# Nanobody variants against an outer membrane protein beta-barrel domain-containing protein

The target was an outer membrane protein beta-barrel domain-containing protein.

Target sequence: MIALKENLIMKKLLLSTMLLALSFAYGQEKKEKLTIEKGTWYTSANFSIGHNSNEFEGSPETSKYFNFNFSPKVGYTINDNLIIGLGVGYGYSKSESGSQIGKGNSYQIFPYVKKHFPLGKKLTISLQGEFSYSYADYSSNINSTPYERSTNQYFVGIRPGLTYFLNKNIALEANIGSLGYSKTDQDESSFPDRESDSFQFNINSTDLMFGLSYYW

Starting nanobody (VHH), numbered sequentially along the chain: EVQLVESGGRLVRTGGSLRLSCAASGFTVSDFRMGWFRQAPGKEREVVAAIYRRDGSTWHADFVKGRFTISRDNAKNTVYLQMNSLKPEDTAVYYCAADRSPVTLEEYDYWGQGTQVTVSS

In silico complex, binder last:
Amino acid sequence: MIALKENLIMKKLLLSTMLLALSFAYGQEKKEKLTIEKGTWYTSANFSIGHNSNEFEGSPETSKYFNFNFSPKVGYTINDNLIIGLGVGYGYSKSESGSQIGKGNSYQIFPYVKKHFPLGKKLTISLQGEFSYSYADYSSNINSTPYERSTNQYFVGIRPGLTYFLNKNIALEANIGSLGYSKTDQDESSFPDRESDSFQFNINSTDLMFGLSYYW
Amino acid sequence: EVQLVESGGRLVRTGGSLRLSCAASGFTVSDFRMGWFRQAPGKEREVVAAIYRRDGSTWHADFVKGRFTISRDNAKNTVYLQMNSLKPEDTAVYYCAADRSPVTLEEYDYWGQGTQVTVSS
């Protein structure tokens, strides 16, 4: 209940902030416009690191979760402020609860198109449309029994973000969420294969990825 | 080898008109963002107008809007600043600038030597 309400409040805050930024940019004194010139190459690396440790009432054991994601990408500017490109990603996770240790790896490839909307001298709002394929494996011991799972996931959708230019070549990036459709095919040891799909809108600060980018 | 040569600066009376020219060599003006700057005595250099390489769209500072117009002639590889309704406050050295950086900020890499414009009362 509280976590869901916080997620919804953050979505409303992020949306409101984007609307206010658009209003501010429209009302701002006209300046020489920020433009990523057609013909510009682009590379970036985005990453996130998460750690969570929980203690359950009435239990002597601590539950721990760690994850790391890294997503380098390259692109080419086909029109001013419009980039098409390809990215790859790697993720690692580890969970511990008592004597149970789970580990996961994920591998992603995502062609994308990204549009920048200037908000002043050095800042843009961006929308990245992408199709992504990811493969993930997971292994653990459940009650001393080996357990393995593999997952194929497909996503098509849009990822909003912010870009702040430090200079004519280097920028900082933050991606804030996604809106799209996903399909998941799962294969587990000792169980039949499973398939699911979903459509979701998700803008929250807990899924932030930060990146550094270079333009040339 | 990139060179920018401004010309056309002179003494004019208040209310008069003047056209500045910026002849470019070593590059094609339509491949660069081109701009006009000015610097009055004792003041910092300020951007006056810009013309963008792609669609040739233009931008003008508010203090010159309606009076000054930037343009370019690709056949002559030249950028112009048409200045109308001149005021004594427009007295300055005017500079042409060019930039081809991948991201346009208010920074230009190449500059001309400047041409003096003086507006008398």
């Amino acid at each position: 209940m509280i976590a869901l309400k916080e997620n919804l409040i953050m979505k409303k805050l992020l949306l409101s902030t984007m609307l206010l930024a658009l209003s501010f940019a429209y009302g701002q004194e006209k300046k020489e416009k920020l433009t990523i010139e057609k013909g510009t190459w682009y590379t970036s690396a985005n990453f996130s690191i998460g750690h969570n440790s929980n203690e359950f009432e009435g239990s002597p054991e601590t539950s721990k979760y760690f994850n790391f994601n890294f997503s380098p990408k390259v692109g080419y500017t086909i029109n001013d402020n419009l980039i098409i490109g390809l990215g790859v990603g790697y993720g690692y996770s580890k969970s511990e609860s008592g004597s149970q240790i789970g580990k996961g790896n994920s591998y992603q490839i995502f062609p994308y198109v990204k549009k920048h909307f200037p908000l002043g001298k050095k800042l843009t709002i961006s929308l990245q449309g992408e199709f992504s394929y990811s493969y993930a494996d997971y292994s653990s011991n459940i009650n001393s029994t080996p357990y393995e799972r593999s997952t194929n996931q497909y996503f098509v959708g849009i990822r909003p973000g912010l870009t702040y230019f430090l200079n004519k070549n280097i920028a900082l990036e933050a991606n804030i969420g996604s809106l799209g459709y996903s399909k998941t095919d799962q294969d587990e040891s000792s169980f039949p294969d499973r398939e699911s799909d979903s459509f979701q809108f998700n803008i929250n600060s807990t899924d932030l990825m930060f990146g550094l980018s270079y333009y040339w | 080898e990139v060179q920018l040569v401004e010309s056309g600066g002179r003494l004019v009376r208040t209310g008069g008109s003047l056209r500045l020219s910026c002849a470019a060599s070593g590059f094609t003006v339509s491949d660069f963002r081109m701009g006009w700057f000015r610097q009055a005595p004792g003041k910092e250099r300020e951007v006056v107008a810009a013309i963008y390489r792609r669609d040739g769209s233009t931008w003008h500072a508010d203090f010159v809007k309606g009076r000054f117009t930037i343009s370019r002639d690709n056949a002559k590889n030249t950028v112009y600043l048409q200045m109308n309704s001149l005021k004594p406050e427009d007295t300055a050295v005017y500079y042409c600038a060019a930039d081809r950086s991948p991201v346009t900020l208010e920074e230009y890499d190449y500059w001309g030597q400047g041409t003096q414009v003086t507006v008398s009362s």

All structures and effects on binding described here were predicted by computation, and none was measured.

1. V103W, in the binder's CDR3, was predicted to weaken binding relative to the starting design. Val103 had rested against the target's Phe165, Lys168 and Tyr215, where aromatic rings and the hydrocarbon stem of a lysine offered a nonpolar surface. With tryptophan, the binder could not be placed reliably on the target, so no new contacts could be assigned. The indole was probably too large for the space that valine occupied. The starting design remained the incumbent.

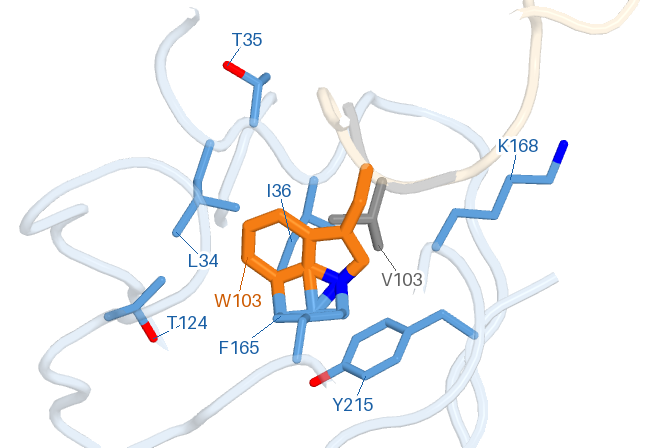
V103W beside target residues including Phe165, Lys168 and Tyr215, with the old side chain in gray, the new one in orange and the target's residues in blue. Here and below, any dashes link polar atoms that lie close in one sampled model; the description keeps to bonds found in a majority of the models.

2. R54K, in CDR2, was predicted to leave binding about the same. Arg54 had donated a hydrogen bond to the backbone of the target's Lys38, whereas the shorter lysine found no lasting partner. Elsewhere, binder Leu105 gained contact with target Phe165. Either the hydrogen bond was worth little or the new contact made up for it. The mutation was not kept.

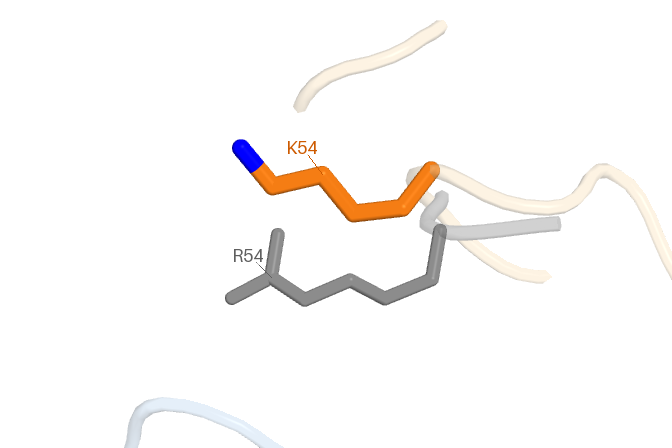
R54K, with the old binder laid onto the new pose and no target residue near enough to be drawn.

3. The CDR3 mutation E106G was predicted to strengthen binding. Glu106 had formed a salt bridge with the target's Lys121, while glycine only grazed target Glu32. Other binder residues gained contacts: Arg33 paired with target Glu37, Val103 met target Ile36 and Leu105 met target Phe165, although Thr104 lost part of its hold on target Thr35. Removing the side chain may have freed the loop to settle onto the nonpolar surface, which would have repaid the lost salt bridge. This candidate became the incumbent.

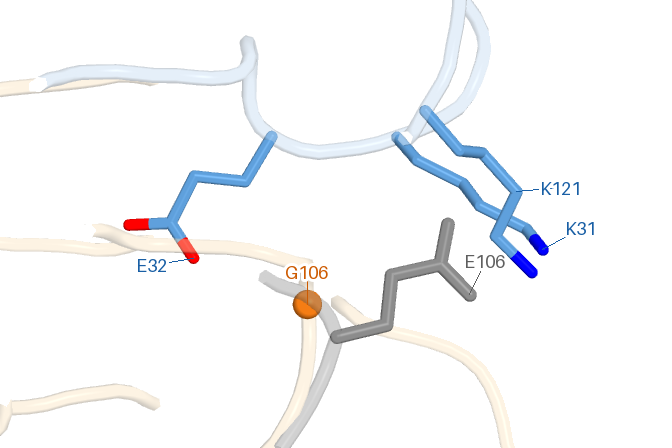
E106G with the target's Lys31, Glu32 and Lys121.

4. S57R, in CDR2, was predicted to be helpful. Ser57 had made no consistent contact with the target, but arginine was long enough to form a salt bridge with Asp80 in a target loop. The binder's framework residue Asp62 also came up against target Glu29, which added contact but brought like charges together. The new ion pair was the likeliest source of the gain, and S57R was carried forward with E106G.

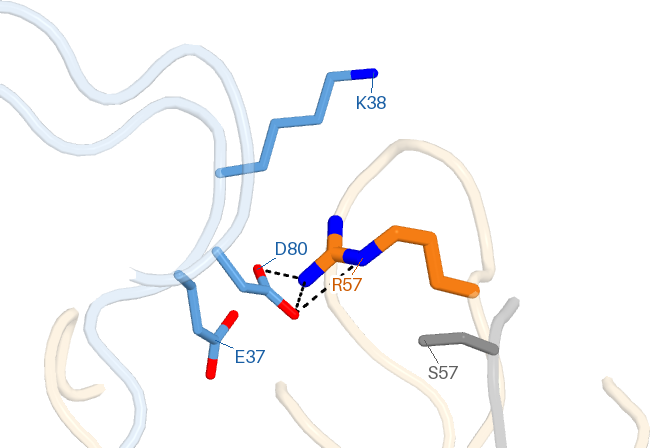
S57R with the target's Glu37, Lys38 and Asp80.

5. The candidate with Y108N, in CDR3, was predicted to bind more weakly than the incumbent. Tyr108 had both lain against the target's Glu32 and hydrogen-bonded to it. Asparagine did neither and only brushed target Lys168. That lysine gained a backbone hydrogen bond from binder Ser101, but lost its contact with binder Val103 and its bond to the backbone of binder Glu107. A small amide apparently lacked the reach and surface of the phenol ring, and Tyr108 stayed.

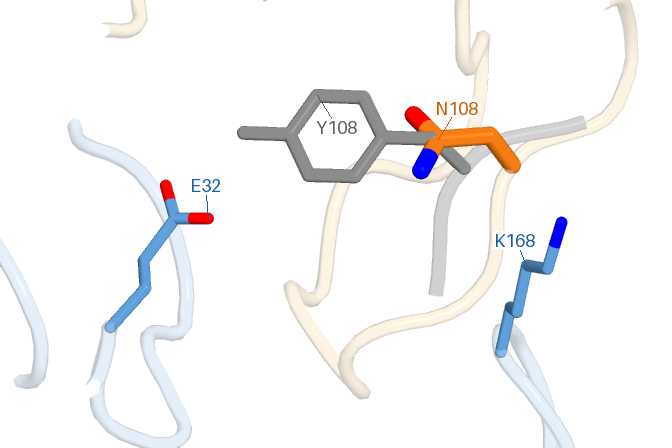
Y108N with the target's Glu32 and Lys168.

6. W59Y, in CDR2, was predicted to be harmless, with no clear benefit. Trp59 had covered the target's Lys31 and Glu32, and the smaller tyrosine reached only Glu32. Binder Asp62 also stopped resting against target Glu29. One aromatic ring seemed able to stand in for another here, even with less coverage. The incumbent kept its tryptophan.

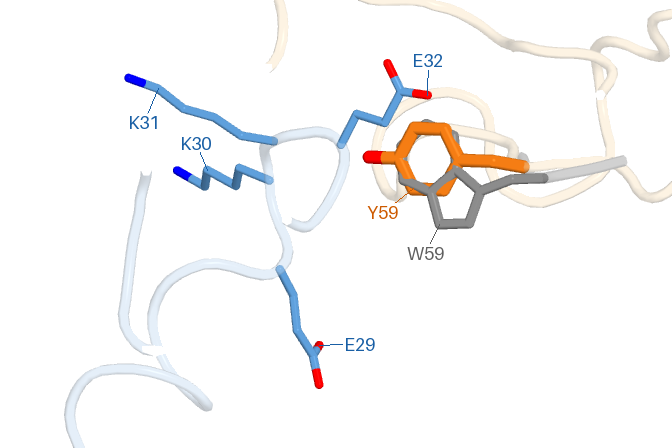
W59Y alongside the target's Glu29, Lys30, Lys31 and Glu32.

7. In CDR1, R33N was predicted to weaken binding. In the incumbent, Arg33 formed salt bridges with the target's Glu32 and Glu37 and also lay against Glu37. Asparagine offered only a hydrogen bond to Glu37, and the packing of binder Tyr52 shifted from Glu37 to Glu32. A short, neutral side chain was probably a poor substitute for a positive charge between acidic groups. The candidate was set aside.

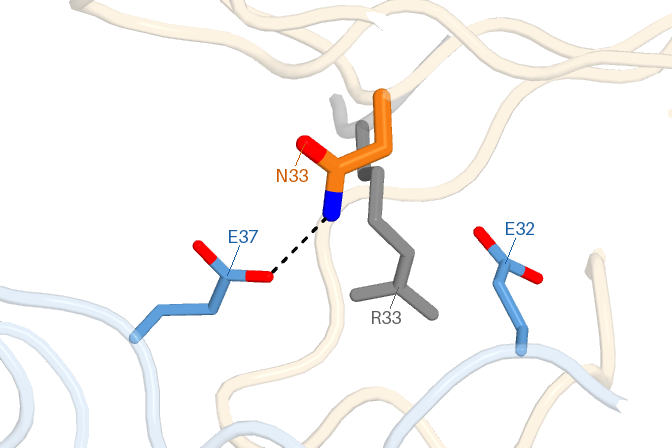
R33N with the target's Glu32 and Glu37.

8. R33L, at the same CDR1 position, was predicted to be harmful. Leucine could not replace the salt bridges to the target's Glu32 and Glu37, and it made no persistent contact of its own. Binder Tyr52 also lost its hydrogen bond to Glu32, and binder Trp59 lost touch with target Lys31. As with asparagine, the result suggested that this acidic patch favored the charge and reach of arginine. Arg33 was retained.

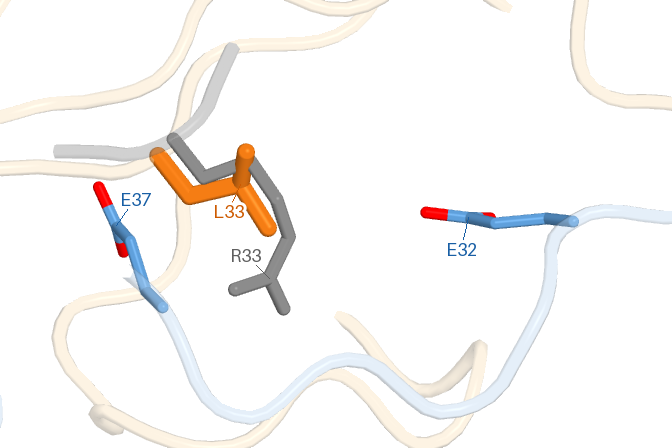
R33L with the target's Glu32 and Glu37.

9. The charge reversal R54E, in CDR2, was predicted to make little difference to binding. Arg54 had hydrogen-bonded to the backbone of the target's Lys38 and touched its Gly39, while glutamate had no stable contact with the target. Since lysine and glutamate both gave up the backbone bond at no evident cost, position 54 probably contributed little, whatever its charge. The incumbent was unchanged.

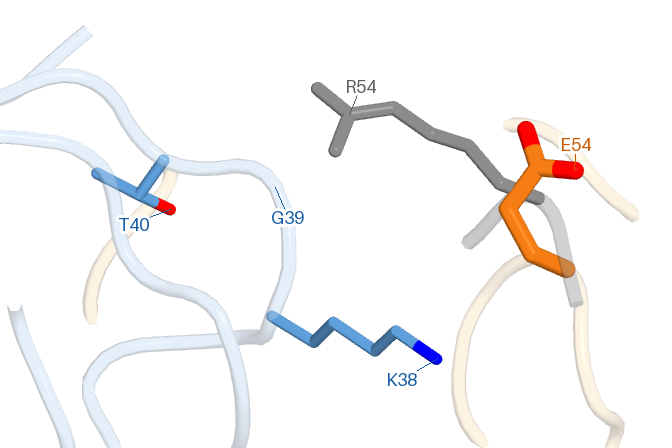
R54E near the target's Lys38, Gly39 and Thr40.

10. V103M, in CDR3, was predicted to weaken binding greatly. In the incumbent, Val103 sat among the target's Leu34, Ile36, Phe165, Lys168 and Tyr215. Methionine kept Phe165, Lys168 and Tyr215 as neighbors but lost Leu34 and Ile36. Binder Leu105 also parted from Leu34, and binder Arg33 lost its salt bridge with target Glu32. Being hydrophobic was not enough: as with tryptophan, a larger side chain seemed unable to sit where the compact, branched valine did. Val103 stayed.

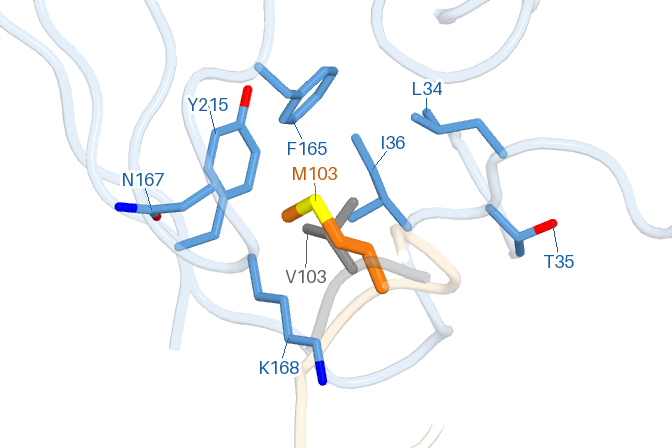
V103M among target residues including Leu34, Ile36, Phe165, Lys168 and Tyr215.

11. T104N, in CDR3, was predicted to strengthen binding. Thr104 had leaned on the target's Thr35 and shared a main-chain hydrogen bond with it. Asparagine preserved that bond and traded the packing for a hydrogen bond to target Glu32, whose carboxylate is a good acceptor for an amide. Binder Trp59 gained a hydrogen bond to target Glu29, and binder Asp62 bonded to the same residue backbone to backbone. These gains appeared to outweigh the loss of the Arg33 salt bridge to target Glu32 and the Tyr52 contact with target Glu37. The new incumbent carried S57R+T104N+E106G.

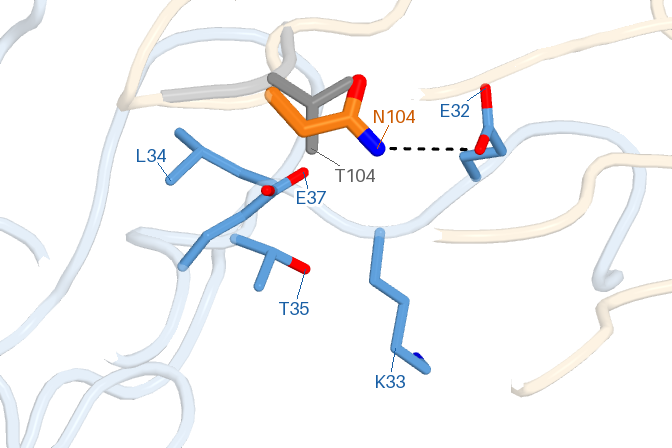
T104N with the target's Glu32, Lys33, Leu34, Thr35 and Glu37.

12. The CDR3 mutation L105G was predicted to be very harmful. Leu105 had nestled among the target's Leu34, Lys122, Phe165, Asn167 and Lys168. Glycine made only glancing contact with target Glu32, Leu34 and Lys121. Hydrogen bonds from binder Trp59 to target Glu29 and from the binder's Pro102 backbone to target Thr40 were also lost. Gains elsewhere, including a restored salt bridge from Arg33 to target Glu32, did not compensate, probably because the space that leucine had filled was left empty. The mutation was dropped.

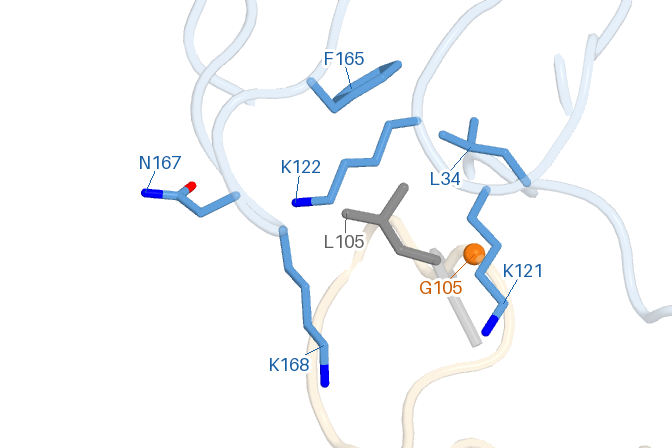
L105G with the target's Leu34, Lys121, Lys122, Phe165, Asn167 and Lys168.

13. With L105Q at the same position, binding was predicted to weaken. Glutamine still touched the target's Leu34 and added a hydrogen bond to the backbone of its Lys121, but gave up leucine's other contacts, including Phe165. Binder Trp59 and Asp62 also lost their hydrogen bonds to target Glu29. A polar side chain of roughly similar size seemed to replace only part of what leucine supplied, and the incumbent stood.

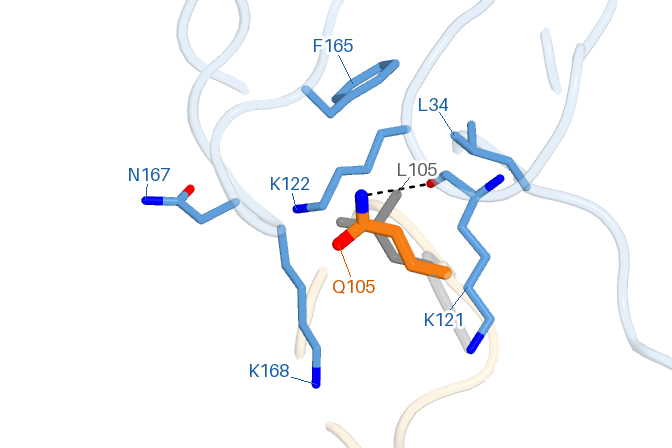
L105Q with the target's Leu34, Lys121, Lys122, Phe165, Asn167 and Lys168.

14. R33K, in CDR1, was predicted to weaken binding sharply. Arg33 in this incumbent formed a salt bridge with the target's Glu37, and lysine paired with target Glu32 instead. Binder Trp59 lost its hold on target Glu29 and Lys30, while binder Asn104 gained contact with target Thr35. Like asparagine and leucine, lysine lacked the salt bridge to Glu37, which may have depended on arginine's longer reach and broad guanidinium group. The contacts did not fully explain why the penalty was so large. Arg33 was kept.

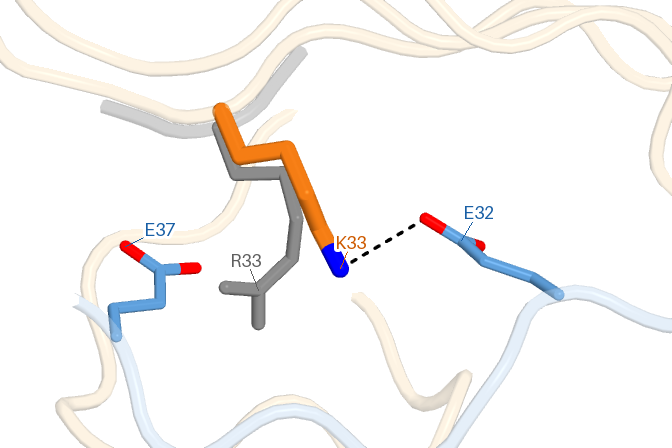
R33K with the target's Glu32 and Glu37.

15. L105P, in CDR3, was predicted to be severely harmful. Proline touched the target's Lys121 and Lys168 but lost leucine's contacts with Leu34, Lys122, Phe165 and Asn167. Binder Tyr52 and Trp59 lost their hydrogen bonds to target Glu32 and Glu29, respectively, although binder Arg33 regained its salt bridge with Glu32. Proline's short ring probably filled the site poorly, and its restricted backbone may also have strained the loop. The candidate did not replace the incumbent.

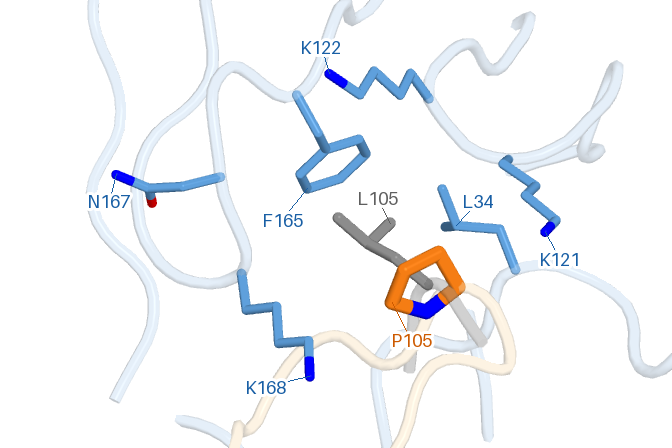
L105P with the target's Leu34, Lys121, Lys122, Phe165, Asn167 and Lys168.

16. For V103E, in CDR3, the prediction was much weaker binding. Val103 had been in contact with the target's Ile36, Phe165, Lys168 and Tyr215, and the glutamate variant gave no dependable model of the complex. A carboxylate would be costly to strip of water in such nonpolar surroundings, even near a lysine. Like tryptophan and methionine, glutamate was also longer than valine and may simply not have fitted. The mutation was discarded.

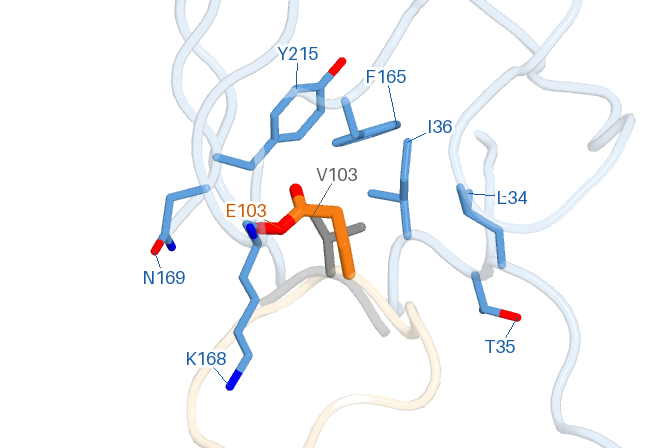
V103E among target residues including Ile36, Phe165, Lys168 and Tyr215.

The best design overall was candidate 11, which carried S57R+T104N+E106G. It was predicted to bind far more strongly than the starting design, and its interface was modelled with confidence.

Final sequence: EVQLVESGGRLVRTGGSLRLSCAASGFTVSDFRMGWFRQAPGKEREVVAAIYRRDGRTWHADFVKGRFTISRDNAKNTVYLQMNSLKPEDTAVYYCAADRSPVNLGEYDYWGQGTQVTVSS

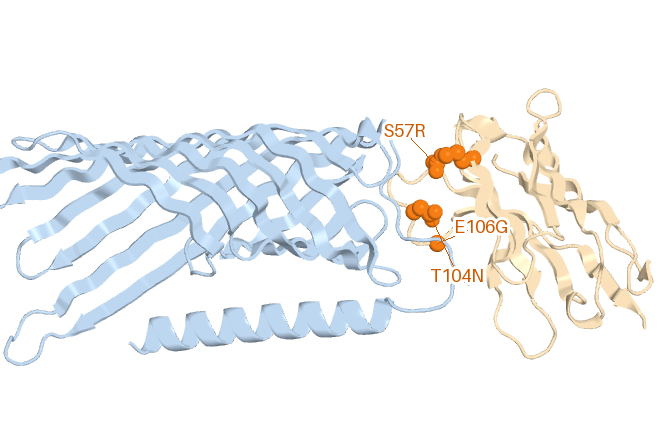
The whole final complex, with the target in pale blue, the binder in pale orange and the side chains of S57R+T104N+E106G as orange spheres.

The predictions favored a binder whose CDR3 placed well-fitted aliphatic side chains on the target surface around Leu34, Ile36, Phe165, Lys168 and Tyr215. Position 103 did best with compact valine and position 105 with leucine. Beside them, asparagine was preferred to threonine at 104, where it reached target Glu32, and glycine was preferred to glutamate at 106, despite the loss of a salt bridge. In the final model, binder Pro102 bonded through its backbone to target Glu37 and Thr40, and binder Asp99 and Asp109 paired with target Lys168, but these positions were not varied.

Around that core, the predictions favored side chains able to reach the target's acidic loop residues: arginine at binder position 33 for Glu37, arginine at 57 for Asp80 and tyrosine at 108 for Glu32. Position 59 accepted tryptophan or tyrosine, and position 54 tolerated either charge. The changes to avoid, by the same predictions, were a longer or charged side chain at 103, glycine, proline or glutamine at 105, a short amide at 108, and replacement of Arg33, even by lysine.